Side-chain replacements in a minibinder against an ABM domain-containing protein

The target is an ABM domain-containing protein from Hyphomicrobiales, possibly one domain of a longer chain. The site is a mostly helical surface on which nonpolar patches are bordered by polar and charged residues. The binder is a helical protein of 69 residues.

Target sequence: MTHALNLVIPIKQDAETKEKLRNLEAIFASQVQGEIERALKKSKIVHFARVFVIDDKYILVITEYEGDHEEYTEFFRNELPGVFGHIFALADLDVDVTNPVAFWEASMSCNRRSLGTATDGSTDYHGKPAGWLFSAYGHRTVREMQDLVGDQD

Starting binder sequence: GKEEKAKARYEGFNRMFDIYEMALKDKSGKKADKIVREYEELIAFYKENGLDDEAEIARRALEEYRRQQ

Here is the predicted structure of the unmutated complex.
């Protein structure tokens, strides 16, 4: 099953935090983007990921992924702990990213349900019926899409 | 193993971010030798932990820093 992740992370509004945000933005293309691309390709389960900032008030992490929520979250804790650690620090969540439970709880606390109701039996992080992920061509796996368009390592 | 690499990724990213902030605040350029050493140590740290992709990202960051000096 394909899921939508919508992390909406409120940013602390003090000057020090905004400076950290500016610095993270400044290095994003040169130093963060490559790490995210490596992690996504290694995952074999993530279709798209977007990270963006709204009015210096929220940082959003938006992904479309397959499979188990906990396995997804644990994979990215192991592959991108520095990136997520800095993102959660902007919200004063003070997450020990080396602690799987703390990382899971922080992710769950920031996740927002999509509108609509899933018709494929998908459930959200809390075991409730998921919101709906709309697709022009249906919910195909990353593997199926790679087979259709030619897999590139 | 996997847990050791995750810890190394965390430490390495934090160091890379700290080096960037140091470079940004060093308007006079007086810390250039220190910044270069910090990058070189970070690259070595990544290689020692089997994180070759991260080491290459850090190497490119050092190269860019030197070009701007």
């Amino acid at each position: 099953m394909t899921h939508a992740l919508n992390l909406v992370i409120p940013i602390k509004q003090d000057a020090e935090t905004k400076e950290k945000l500016r610095n993270l933005e400044a290095i994003f293309a040169s130093q963060v983007q490559g790490e995210i691309e490596r992690a996504l390709k290694k995952s074999k389960i993530v279709h798209f990921a977007r990270v963006f900032v709204i009015d210096d008030k929220y940082i959003l992490v938006i992904t479309e992924y397959e499979g188990d929520h906990e396995e997804y979250t644990e994979f990215f804790r192991n592959e991108l702990p520095g990136v997520f650690g800095h993102i959660f620090a902007l919200a004063d969540l003070d997450v020990d990213v080396t602690n799987p439970v703390a990382f899971w709880e922080a992710s769950m606390s920031c996740n927002r349900r999509s509108l609509g109701t899933a018709t494929d039996g998908s459930t959200d992080y809390h075991g409730k019926p998921a919101g709906w992920l709309f697709s022009a061509y249906g919910h195909r796996t990353v593997r199926e899409m790679q087979d259709l368009v030619g897999d590139q390592d | 193993g996997k847990e050791e690499k995750a810890k190394a990724r965390y430490e390495g990213f934090n160091r890379m971010f700290d080096i960037y902030e140091m470079a940004l605040k060093d308007k006079s350029g007086k810390k250039a030798d220190k910044i270069v050493r910090e990058y070189e140590e970070l690259i070595a740290f990544y290689k020692e932990n089997g994180l070759d992709d991260e080491a290459e990202i850090a190497r490119r960051a050092l190269e860019e820093y030197r070009r701007q000096q």

All structures and outcomes here reflect a model's prediction of the interface, and none is a laboratory measurement.

Initially, binder helix 1 runs from target N78 past G82 and H86 to I27 and N23, while helix 3 lies near target Q31, G34 and R38. Each trial is compared with the parent sequence, the best design up to that point. Replacements always refer to the binder.

Trial 1. A6H replaces a helix 1 alanine that rests against target N78. The change is expected to hurt. The model cannot place this variant with confidence, so its contacts are unknown; the imidazole may fit poorly in the space available.

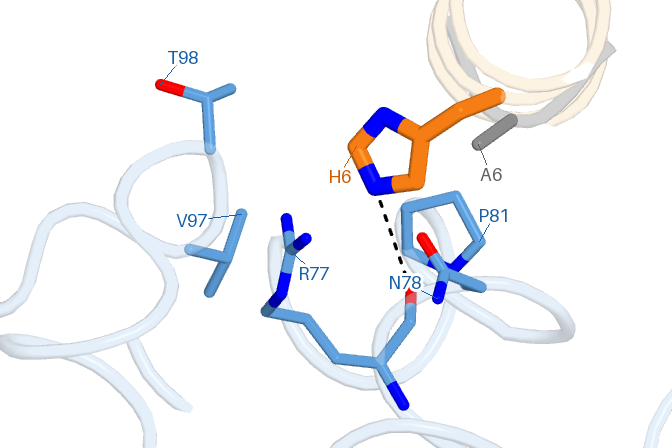
A6H near target N78 and P81, with the old side chain in gray, the new one in orange and target residues in blue. Each close-up shows one of several predicted models, with close polar atoms joined by dashes; the text counts only contacts that most of the models share.

Trial 2. A6V/A61G alters the same alanine beside target N78 and another, in helix 3, that grazes target Q31. The pair is predicted to be advantageous and becomes the parent sequence. V6 reaches target P81 as well as N78, while G61 stays marginal. Binder E3 gains a salt bridge to target R77, and binder E21 loses one to target K20. Valine plausibly adds nonpolar contact with the proline ring, although neither replacement is tested alone.

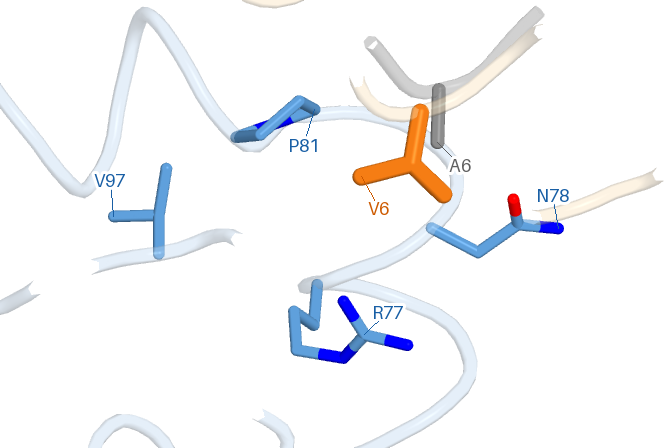
A6V with target R77, N78, P81 and V97.

Trial 3. Y20F/L24M changes two helix 1 residues: Y20 lies on target A26 and I27, and L24 brushes target N23. The predicted ranking is essentially unchanged, and the parent sequence stays. F20 keeps the tyrosine's partners and adds target N23, while M24 remains peripheral. The tyrosine hydroxyl appears to contribute little.

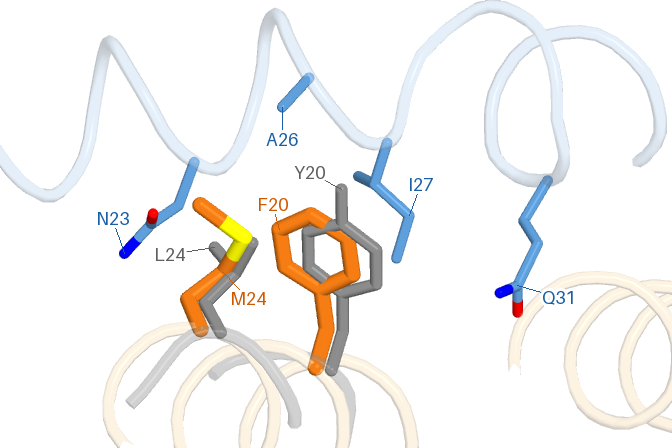
Y20F/L24M with target N23, A26, I27 and Q31.

Trial 4. In E21R/E54D, the helix 1 glutamate being replaced hydrogen-bonds to target N23, and the helix 3 glutamate lies along target R38 in a salt bridge, close to the acidic target E35 and E79. The variant ranks lower. R21 touches N23 without the hydrogen bond, and the shorter D54 keeps the salt bridge but loses the packing. Either loss could be responsible.

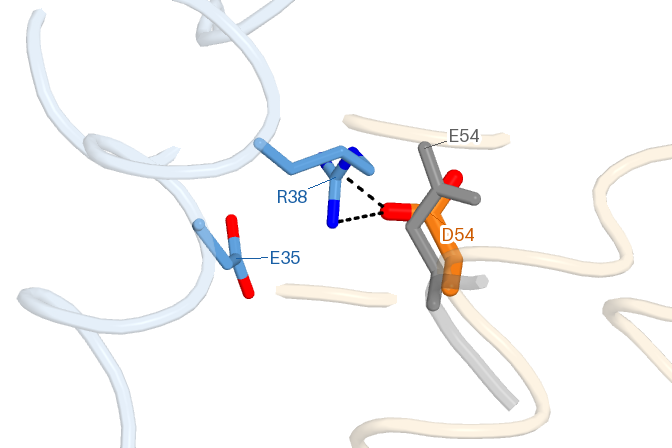
E54D with target E35 and R38.

Trial 5. Y20A removes the aromatic ring that covers target A26 and I27. This is predicted to boost binding substantially and is carried forward. A20 contacts target I27 and Q31, and binder L24 now reaches target A26. A small side chain probably lets helix 1 settle more closely than either tyrosine or phenylalanine allows.

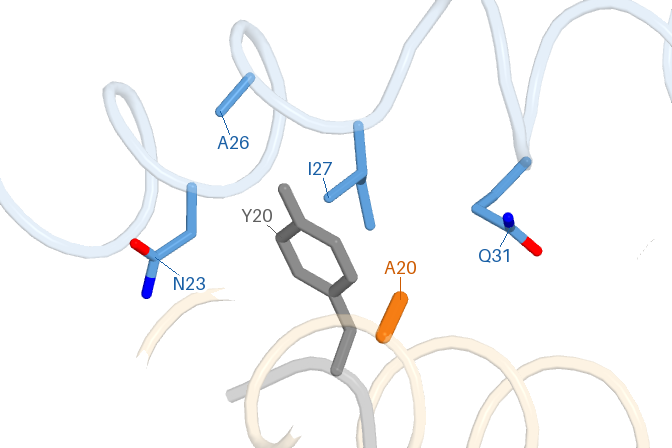
Y20A with target N23, A26, I27 and Q31.

Trial 6. F13L/A20L replaces the central phenylalanine of helix 1, seated among target V32, E35, G82, V83 and H86, and the alanine facing target I27 and Q31. The design ranks far lower. L13 retains only G82 and V83, L20 retains only I27, and binder Y39 in helix 2 loses its hydrogen bond to target Q31. An underfilled pocket and crowding at position 20 may both contribute.

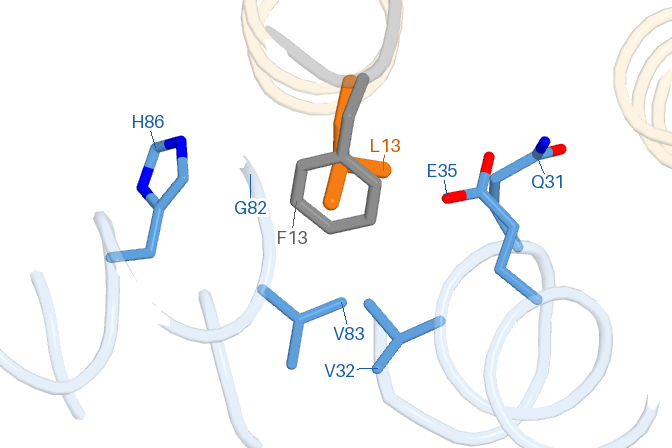
F13L with target Q31, V32, E35, G82, V83 and H86.

Trial 7. F13A/L24D changes the same pocket residue and the leucine resting on target N23 and A26. The combination is predicted to be severely damaging. A13 reaches only target G82, and D24 scarcely meets A26. Binder F17 picks up target V32 and V83, apparently without compensating. Both replacements remove nonpolar surface, a likely cost on this part of the target.

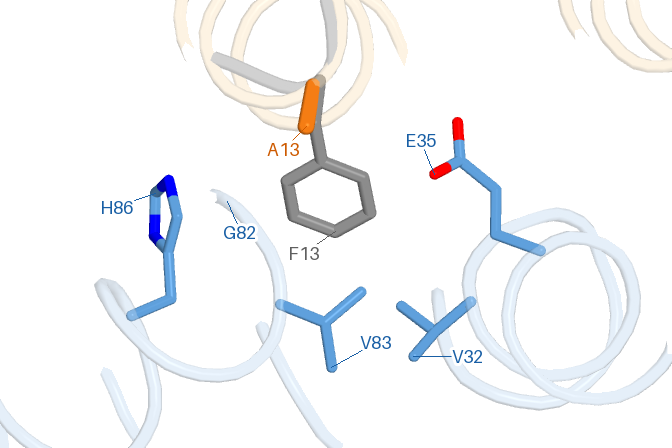
F13A with target V32, E35, G82, V83 and H86.

Trial 8. K2R/A20I/K25S involves three helix 1 residues. K2 forms a salt bridge with target E74 and touches N78, A20 faces target I27 and Q31, and K25 skims target E19 and N23. Predicted binding diminishes sharply. R2 loses the salt bridge and S25 has no stable partner. I20 keeps the alanine's partners, but binder L24 leaves target A26 and binder Y39 loses its bond to Q31. Bulk at position 20 may be displacing its neighbors, though the effects cannot be separated.

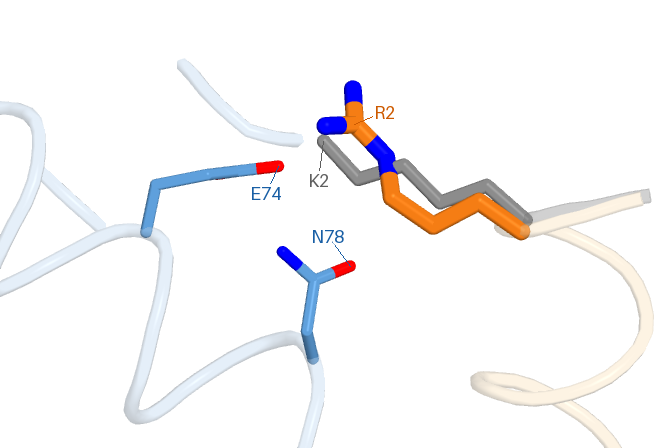
K2R with target E74 and N78.

Trial 9. K2Q/F17I/E54T replaces the lysine paired with target E74, a helix 1 phenylalanine lying on target L24, I27 and H86, and the glutamate paired with target R38. The set is expected to help and becomes the parent sequence. Q2 trades the salt bridge for a hydrogen bond to target N78, and I17 touches only H86. T54 hydrogen-bonds to target E35 and R38, while binder D53 gains salt bridges to target R38 and K42. A neutral residue at 54 may relieve repulsion from E35 while D53 pairs with the basic residues, but no replacement can be credited individually.

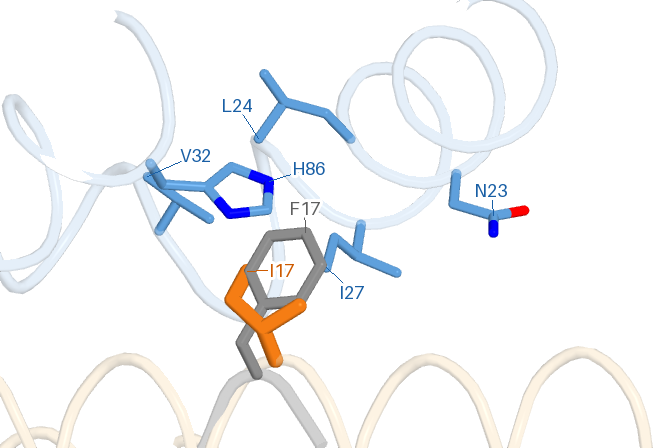
F17I with target N23, L24, I27, V32 and H86.

Trial 10. Y10W enlarges a helix 1 ring that sits against target P81 and V97. It is predicted to be strongly damaging. W10 keeps both partners and adds target G82, G85 and H86, and binder N14 gains a hydrogen bond to H86. These additions do not explain the decline; the indole may fit only at some cost in strain.

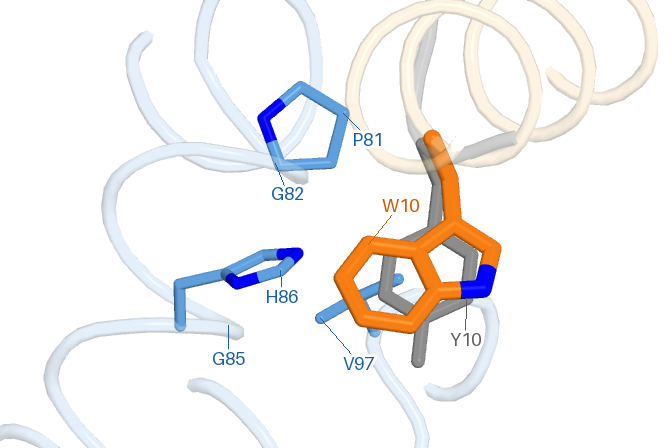
Y10W with target P81, G82, G85, H86 and V97.

Trial 11. M16Y replaces a helix 1 methionine lying against target Q31. The variant ranks much lower. Y16 adds a hydrogen bond to Q31, but binder F13 loses target V32, and binder L24 loses target N23 and A26. The rigid ring probably shifts the helix where a flexible methionine can adapt.

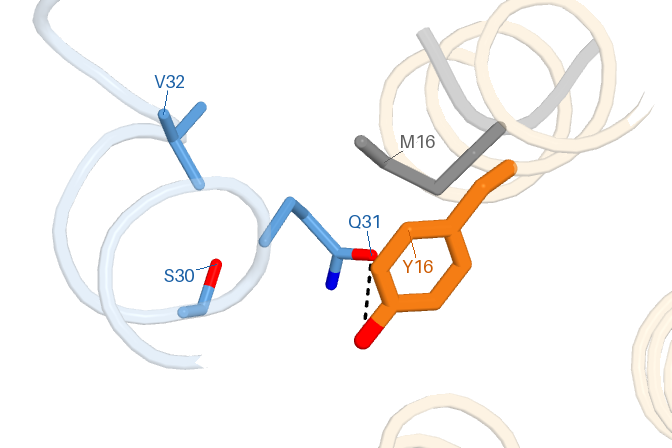
M16Y with target S30, Q31 and V32.

Trial 12. E3N/M16F changes the helix 1 glutamate that pairs with target R77 near E74, along with the methionine on target Q31. This is expected to hurt considerably. N3 loses the salt bridge. F16 stays on Q31 with a backbone hydrogen bond, but binder L24 again leaves target N23 and A26, and binder Y39 releases Q31. The resemblance to M16Y suggests that a ring fits poorly here, though the lost charge may also matter.

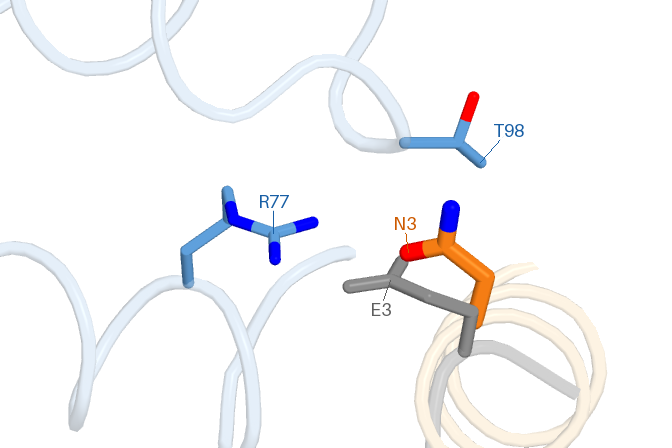
E3N with target R77 and T98.

Trial 13. Q2E/V6A/K30E alters the glutamine bonded to target N78, the valine on target N78 and P81, and a loop lysine with no persistent target contact. A large drop in binding is predicted. E2 loses N78 and lies near the like-charged target E79, while A6 loses P81 and E30 remains unengaged. Binder E3 and K7 also part from target R77 and T98, respectively, suggesting that the start of helix 1 loosens.

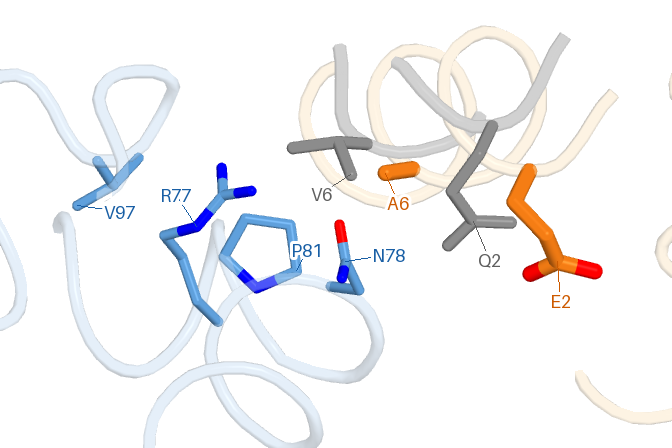
V6A and Q2E with target R77, N78, P81 and V97.

Trial 14. K7N/A20H replaces a helix 1 lysine touching target T98 and the alanine on target I27. The result ranks well below the parent sequence. N7 hardly reaches T98. H20 adds a hydrogen bond to target Q31, but binder E21 and L24 no longer pack against target N23, and binder Q2 loses its bond to target N78. This is consistent with limited room at position 20, although K7N may share the cost.

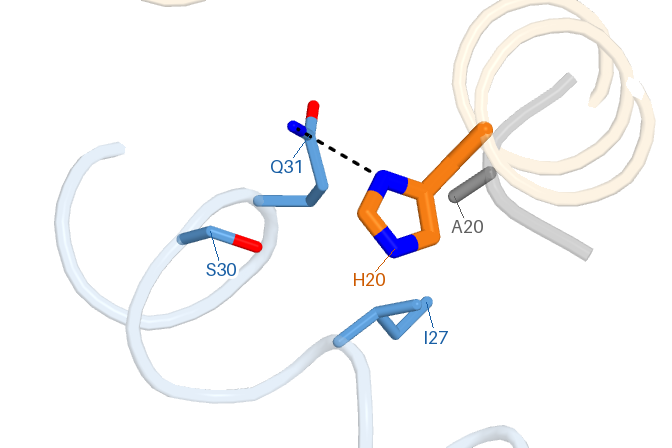
A20H with target I27, S30 and Q31.

Trial 15. V6A/A20Y/G61A restores three starting residues. In the parent sequence, V6 touches target N78 and P81, A20 touches target I27, and the G61 backbone hydrogen-bonds to target Q31. The reversion is predicted to diminish binding greatly. A6 loses P81, A61 has no lasting contact, and Y20 lies on I27 and Q31. The direction agrees with trials 2 and 5, whose gains are presumably undone.

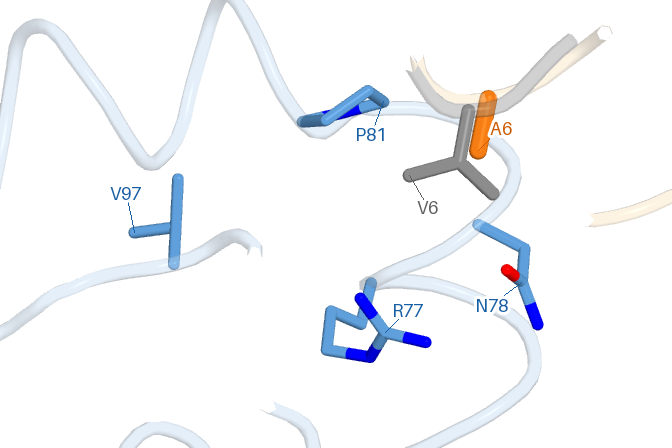
V6A with target R77, N78, P81 and V97.

Trial 16. G61H/E64H/Q68H places histidines along helix 3, where G61 bonds to target Q31, E64 rests on target S30 and Q68 grazes S30. The design ranks far lower. H61 hydrogen-bonds to the backbone of S30 and Q31, but H64 and H68 make no consistent contact, and binder T54 loses target E35. A large residue at 61 may push helix 3 outward.

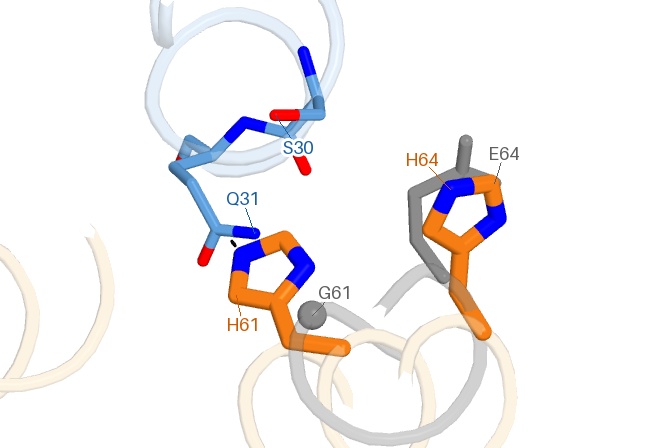
G61H and E64H with target S30 and Q31.

Trial 17. Q2E/A44D/T54E replaces the glutamine on target N78, a helix 2 alanine without stable target contact, and the threonine bonded to target E35 and R38. The added acids are expected to hurt badly. Neither E2 nor D44 engages the target. E54 regains its salt bridge to R38 but sits near target E35 and E79, and binder D53 loses its bridges to R38 and K42. Repulsion and competition for R38 are plausible causes, as is the loss of the N78 contact.

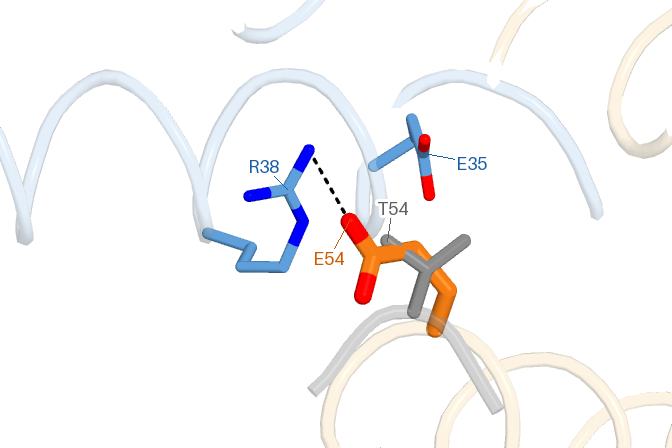
T54E with target E35 and R38.

Trial 18. L24V shortens a leucine that now spans target N23, A26 and I27. The replacement is predicted to be damaging. V24 makes only a glancing contact with I27, so valine seems too short to cover this patch.

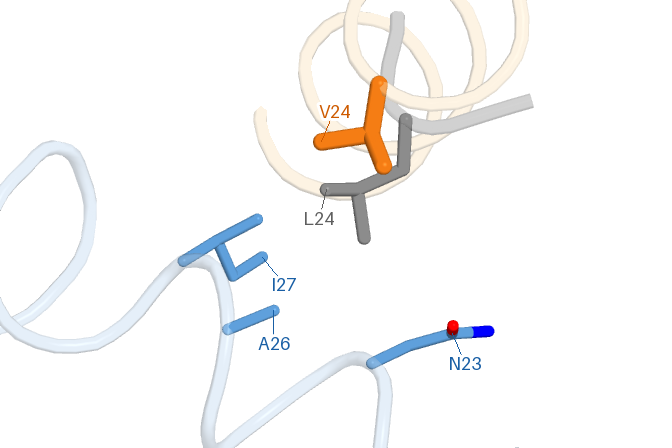
L24V with target N23, A26 and I27.

Trial 19. I17V removes a methyl group from the isoleucine against target H86. The variant ranks lower. V17 keeps H86 and adds target I27, but binder L24, G61 and E64 lose contacts with target N23, Q31 and S30, respectively. The local contacts do not account for the result, which may reflect a small shift of the whole binder.

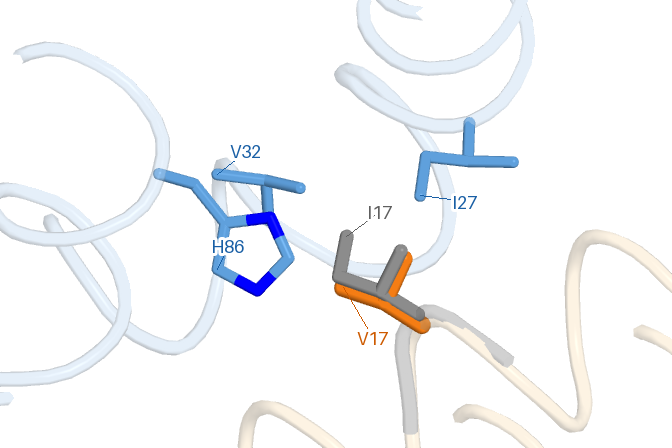
I17V with target I27, V32 and H86.

The best design overall comes from trial 9 and carries K2Q/A6V/F17I/Y20A/E54T/A61G. It ranks far higher than the starting design, and its interface is predicted with confidence.

Final binder sequence: GQEEKVKARYEGFNRMIDIAEMALKDKSGKKADKIVREYEELIAFYKENGLDDTAEIARRGLEEYRRQQ

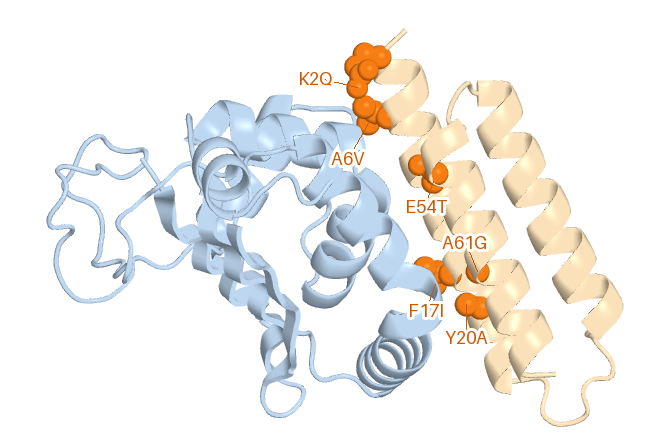
The final complex, with the target in pale blue, the binder in pale orange and side chains that differ from the start as orange spheres.

The predictions favor a closely seated helix 1 with nonpolar side chains matched to the available space. Binder F13 fills the pocket formed by target V32, G82, V83 and H86. Around it, single replacements favor tyrosine over tryptophan at 10, methionine over tyrosine at 16, isoleucine over valine at 17 and leucine over valine at 24. The clearest gain comes from alanine at 20, opposite target I27. Valine at 6 against target P81 and glycine at 61 beside target Q31 are favored as a pair.

At the polar edges, the favored design has a neutral hydrogen-bonding residue at 2 for target N78 and another at 54 for target E35 and R38. Binder E3 pairs with target R77, R9 with target E79, and D53 with target R38 and K42, while binder E21 and Y39 hydrogen-bond to target N23 and Q31, respectively. These preferences are less certain, since they rest on combined replacements or on modelled contacts alone.

The predictions argue against histidine at 6, larger or more rigid rings at 10 and 16, and bulk at 20. With less direct support, they also disfavor shrinking F13, enlarging G61 and placing acids at 2 or 54. Extra contacts at one position repeatedly accompany a lower ranking, so this target appears to reward a side chain that fits without disturbing its neighbors.